# A Helical Minibinder Against an ArsR-Family Repressor

The target is a predicted ArsR-family transcription repressor from Mesomycoplasma, possibly a single domain of it.

Target sequence: MANQKNILKILKILSSKIKLDLIAHLFYCSCNECNVNDLTKIFKISQPNISNNLIWLRRNKVIKYKILKKERFYYLDEKFKEKYGNLISLLIKENQKYFEKLLCTCKNV

Starting binder, 78 residues: GKISIKEFAKILRKELRKILGADDYEVRVRGFAKLAKFMEKHGLDESDFEELEKVLEEVLKEVEEAKKKKKKKKKKAA

The binder's second and third helices lie against a mostly helical surface. Helix 2 covers target Leu11, Leu14 and Leu91 and reaches Tyr98 and Phe99, while helix 3 runs from target Ile7 to Leu87 and Leu90. Salt bridges flank these nonpolar contacts.

All structures and outcomes here are computed predictions, not measurements. Each mutant is compared with the baseline, the best design up to that point. Substitutions are always in the binder.

## 1. E40A

E40A, in helix 2, is predicted to bind more weakly. The glutamate rests against target Leu8 and Lys12 and forms a salt bridge with the lysine. Alanine has neither the reach nor the charge for this, a plausible cost in the starting design, but the mutant cannot be placed reliably enough to confirm it. Glu40 stays.

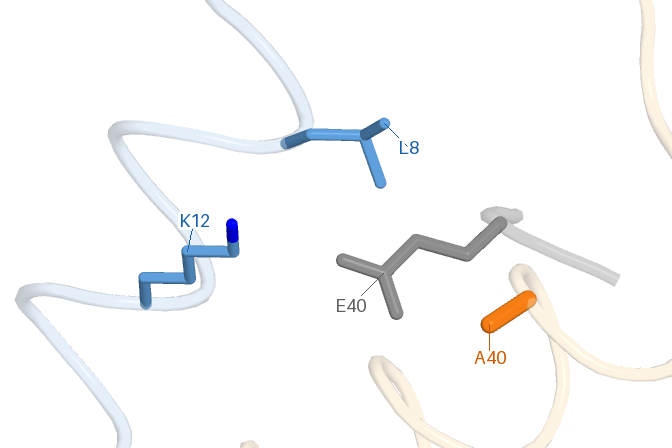
E40A beside target Leu8 and Lys12, with the old side chain gray, the new one orange and target residues blue. Only one of the repeated predictions is pictured each time, with dashes for its possible hydrogen bonds; the discussion ignores those that don't recur across predictions.

## 2. V29R and A36H

With V29R and A36H in helix 2, the design is expected to be a stronger binder. Valine touches only target Ser15, whereas arginine hydrogen-bonds to its backbone and extends to Lys17. Histidine keeps alanine's contact with target Leu11 and adds Leu8 and Lys12.

The longer side chains appear to cover more surface, outweighing the loss of binder Glu40's salt bridge, though their separate contributions are unknown. Both enter the baseline.

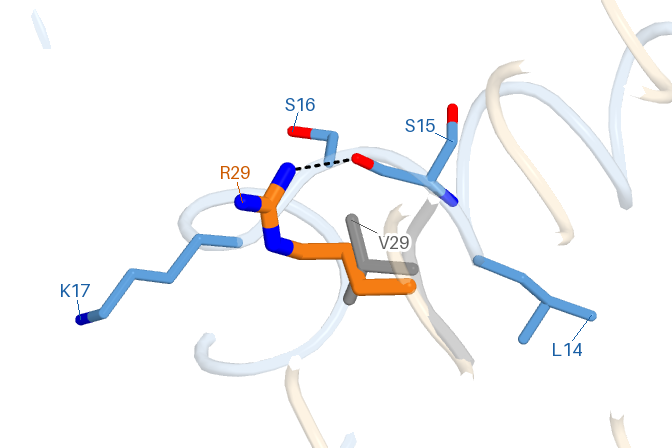
V29R with target Leu14, Ser15, Ser16 and Lys17.

## 3. E40D and E46D

Shortening two acids, E40D in helix 2 and E46D in helix 3, leaves predicted binding about the same. Either residue at position 40 only grazes target Leu8. Asp46 trades a faint contact with target Lys5 for a hydrogen bond to Gln4, without evident benefit. Neither is kept.

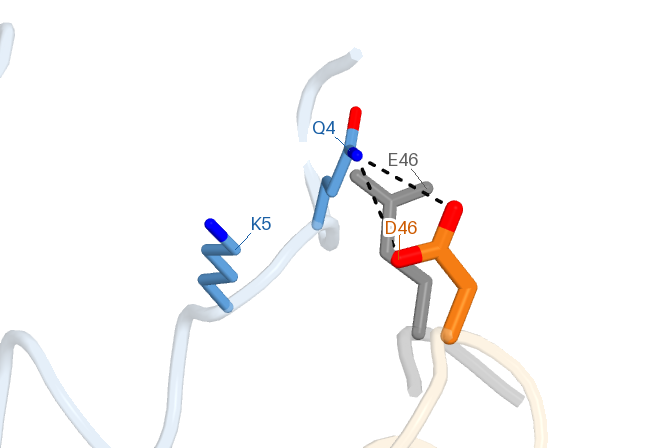
E46D near target Gln4 and Lys5.

## 4. E53Q

E53Q, in helix 3, is expected to bind about as well as the baseline. Glutamate forms a salt bridge with target Lys83 and hydrogen bonds with Tyr84 and the Ile7 backbone. Glutamine keeps the Tyr84 bond and lies against Lys83, suggesting that a neutral polar group suffices. Glu53 remains.

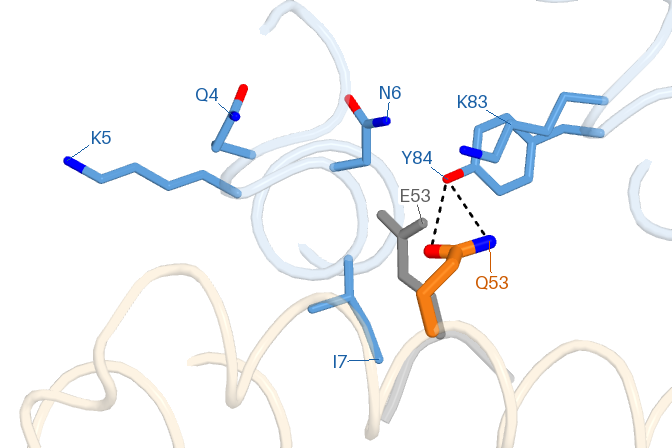
E53Q among target Asn6, Ile7, Lys83 and Tyr84.

## 5. Y25W and L35F

The helix 2 pair Y25W and L35F is predicted to bind far more weakly. Tyrosine nestles among target Leu20, Asn95, Tyr98 and Phe99, and leucine meets target Leu11. Larger rings may crowd these sites, but no dependable pose emerges, and either substitution could be responsible. Both are dropped.

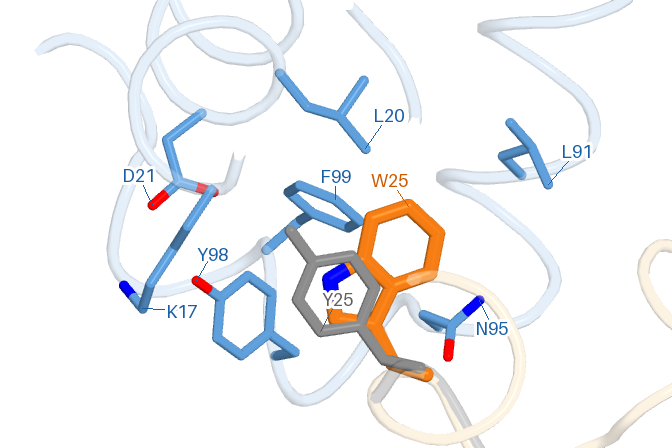
Y25W amid target Leu20, Asn95, Tyr98 and Phe99.

## 6. E64Q

E64Q, in helix 3, is expected to make a stronger binder. Glutamate just brushes target Asn86, and glutamine brushes Leu90 as well. Such faint contacts explain little, although a neutral amide may sit more easily beside a leucine than a charge does. Gln64 joins the baseline.

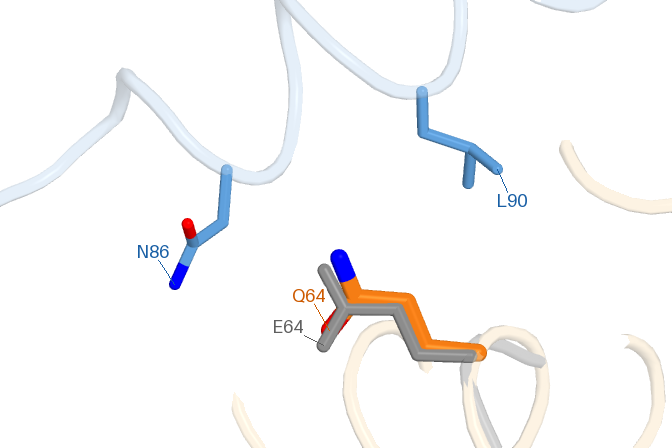
E64Q beside target Asn86 and Leu90.

## 7. L35W and F49V

Combining L35W in helix 2 with F49V in helix 3 gives a design predicted to bind much more weakly. In the baseline, Leu35 contacts target Leu11, and Phe49 covers target Lys5, Ile7 and Leu8. Tryptophan may be too large and valine too short, but the mutant's placement is uncertain and neither effect is isolated. The baseline stands.

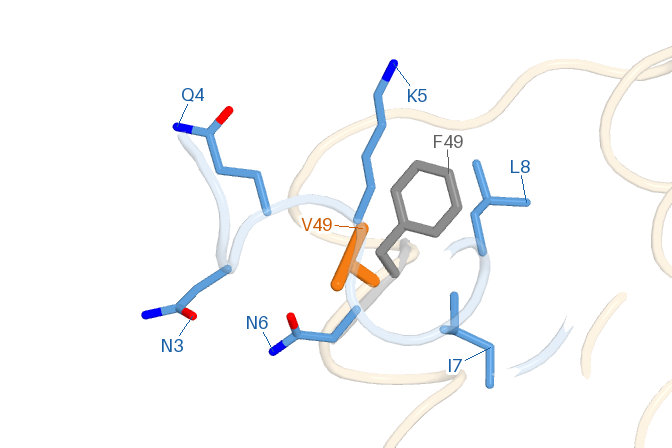
F49V, laid onto the earlier design's pose, near target Lys5, Ile7 and Leu8.

## 8. V63G

Binding is predicted to be weaker with V63G in helix 3. Valine lightly touches target Leu90, while glycine makes no lasting contact, and binder Leu60 also loses target Asn86. Glycine's low helix propensity may matter as much as the missing side chain. Val63 is retained.

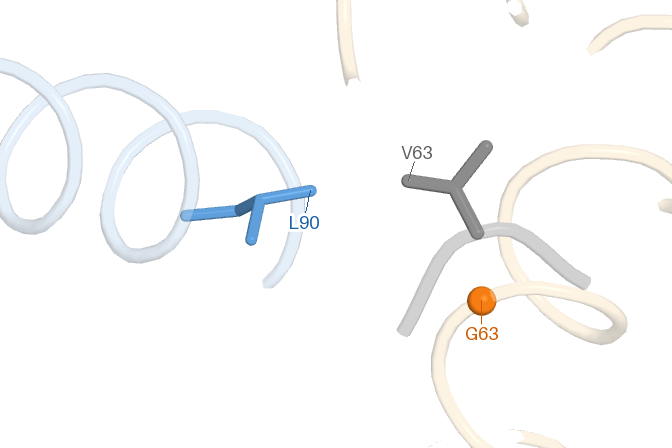
V63G opposite target Leu90.

## 9. L20M and D24Q

L20M in helix 1 and D24Q in the following loop yield what is expected to be a weaker binder. Leucine skims target Leu87 and Leu91, whereas methionine settles against Leu90 and Leu91. Position 24 stays in marginal contact with target Asn95. These contacts do not explain the decline, and neither substitution is kept.

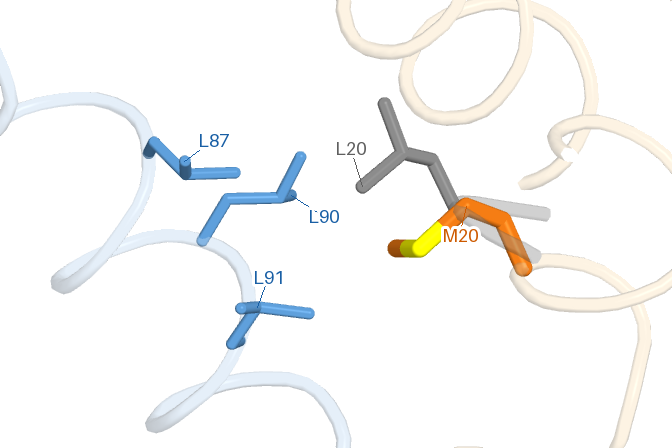
L20M with target Leu87, Leu90 and Leu91.

## 10. Y25I, E57Y and L60M

The mutant carrying Y25I in helix 2, with E57Y and L60M in helix 3, is predicted to bind more weakly. Isoleucine keeps target Asn95 and Phe99 but loses Leu20, Tyr98 and tyrosine's hydrogen bond to Asp21. Position 57 hardly reaches target Lys83 in either form, and methionine gives up target Asn86.

Losing the aromatic ring and its hydroxyl is a plausible cause, though the substitutions cannot be separated. All are discarded.

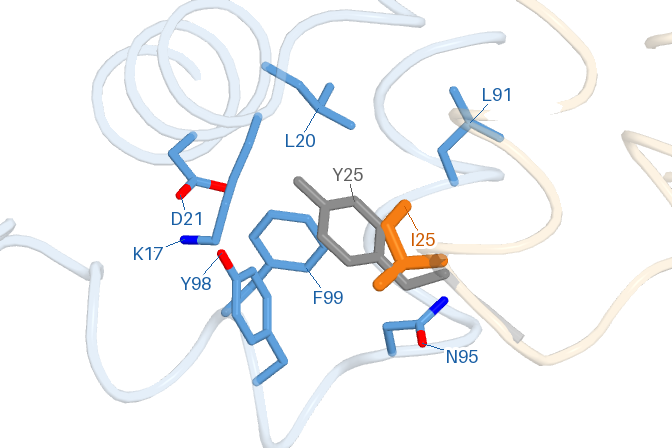
Y25I with target Leu20, Asp21, Asn95, Tyr98 and Phe99.

## 11. F49L

F49L, in helix 3, is predicted to bind more tightly. Leucine meets the same target residues as phenylalanine, namely Lys5, Ile7 and Leu8, while nearby binder Glu46 and Glu53 rearrange their contacts. The cause is not obvious, but leucine may fit more comfortably than a ring while retaining reach that valine lacks. It is carried forward.

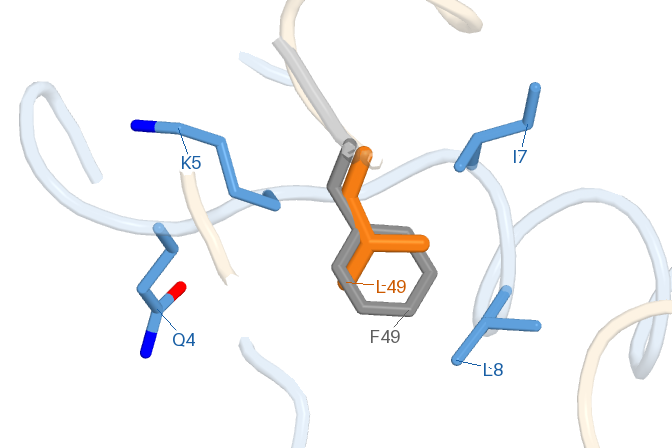
F49L against target Lys5, Ile7 and Leu8.

## 12. Y25R, F32I and L35K

With Y25R, F32I and L35K, all in helix 2, the design is expected to be a far weaker binder. Charges replace the tyrosine beside target Tyr98 and Phe99 and the leucine on target Leu11. A smaller side chain replaces the ring spanning target Leu11, Leu14, Ser15 and Leu91. Together these probably disrupt the hydrophobic face, although there is no trustworthy pose to inspect. None is adopted.

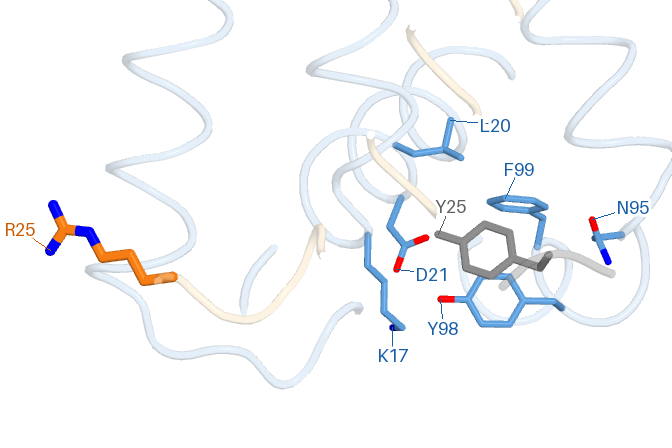
Y25R, laid onto the earlier design's pose, near target Asp21, Tyr98 and Phe99.

## 13. A22S, D23S and L60V

A22S and D23S in the loop before helix 2, together with L60V in helix 3, are predicted to make the design bind more tightly. Ser23 keeps the backbone hydrogen bond to target Asn95 while removing a negative charge near target Glu94, which Ser22 now grazes. Valine holds target Asn86 and Leu87 but releases Leu90. Binder Arg28 gains a hydrogen bond to the target's Leu91 backbone.

Relief of charge repulsion is a reasonable but unisolated explanation. All three enter the baseline.

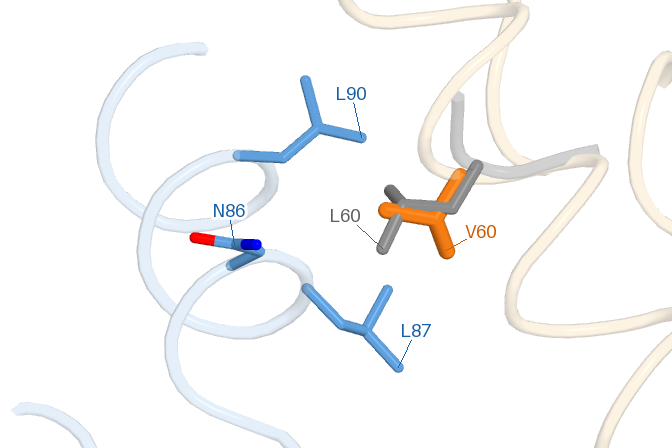
L60V beside target Asn86, Leu87 and Leu90.

## 14. F32Q

F32Q, in helix 2, is expected to be a weaker binder. Glutamine stays on target Ser15 and hydrogen-bonds to the Leu14 backbone, but abandons the ring's packing against Leu11, Leu14 and Leu91. The binder shifts, and its Tyr25 loses target Lys17 and Leu20. A polar bond apparently cannot replace this hydrophobic cover, so Phe32 stays.

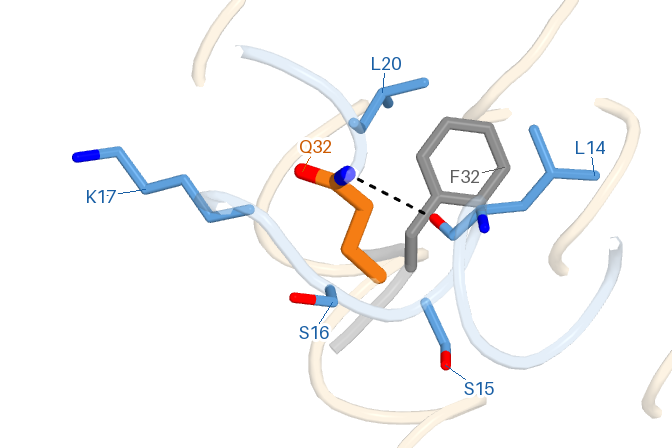
F32Q near target Leu14 and Ser15, with the old binder laid onto the new pose.

## 15. E46D

On its own, E46D in helix 3 makes little difference to predicted binding. Glutamate leans on target Lys5, while aspartate only skims Gln4. This edge of the interface seems to tolerate either acid, and Glu46 is kept.

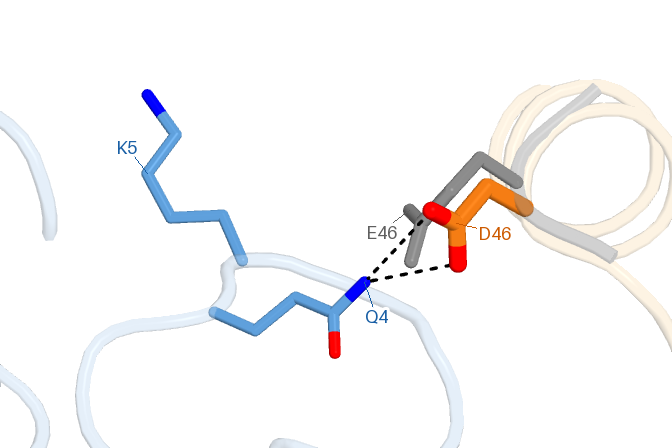
E46D alongside target Gln4 and Lys5.

## 16. K71E

The charge reversal K71E, late in helix 3, is predicted to bind about as tightly as the baseline. Neither side chain has a persistent target contact, which probably explains the indifference. Lys71 remains.

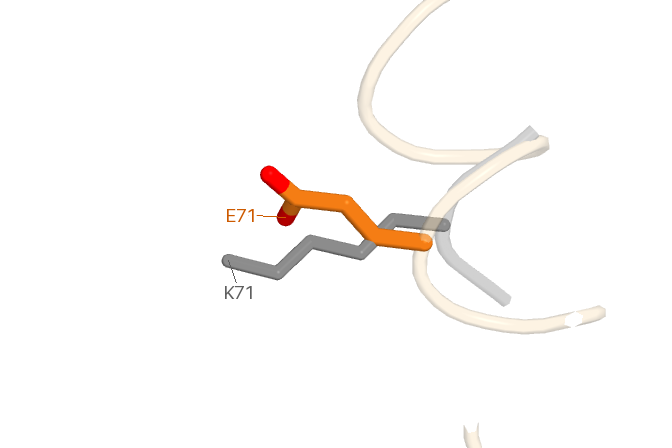
K71E, with no target residue close enough to be drawn.

## What the target favors

The best design is mutant 13, which carries A22S, D23S, V29R, A36H, F49L, L60V and E64Q. It is predicted to bind far more tightly than the starting design, with a confidently modelled interface.

Final sequence: GKISIKEFAKILRKELRKILGSSDYEVRRRGFAKLHKFMEKHGLDESDLEELEKVLEEVVKEVQEAKKKKKKKKKKAA

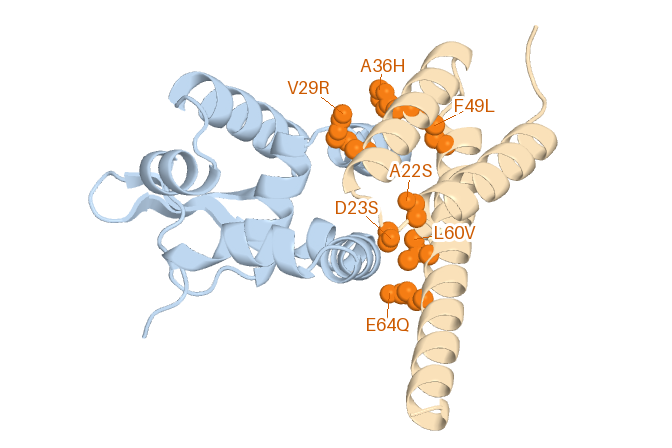
The final complex, with the target pale blue, the binder pale orange and side chains that differ from the start as orange spheres.

The predictions favor a hydrophobic face on helix 2. Binder Phe32, over target Leu11, Leu14 and Leu91, has the most direct support. Tyr25 among target Leu20, Asp21, Tyr98 and Phe99, and Leu35 on target Leu11, also look worth preserving, although neither was changed alone. On helix 3, the preference is for leucine at 49 against target Ile7 and Leu8, with valines at 60 and 63 facing target Leu87 and Leu90.

Around this core, the favored design has polar side chains with reach: Arg28 to target Asn95, Arg29 to the Ser15 backbone, His36 to Leu8 and Lys12, and Lys67 to Glu94. Position 53 accepts an acid or an amide, while glutamine is preferred to glutamate at 64.

The predictions argue against glutamine at 32 and glycine at 63. More tentatively, they discourage bulkier or charged residues at 25 and 35, and an acid at 23 facing target Glu94.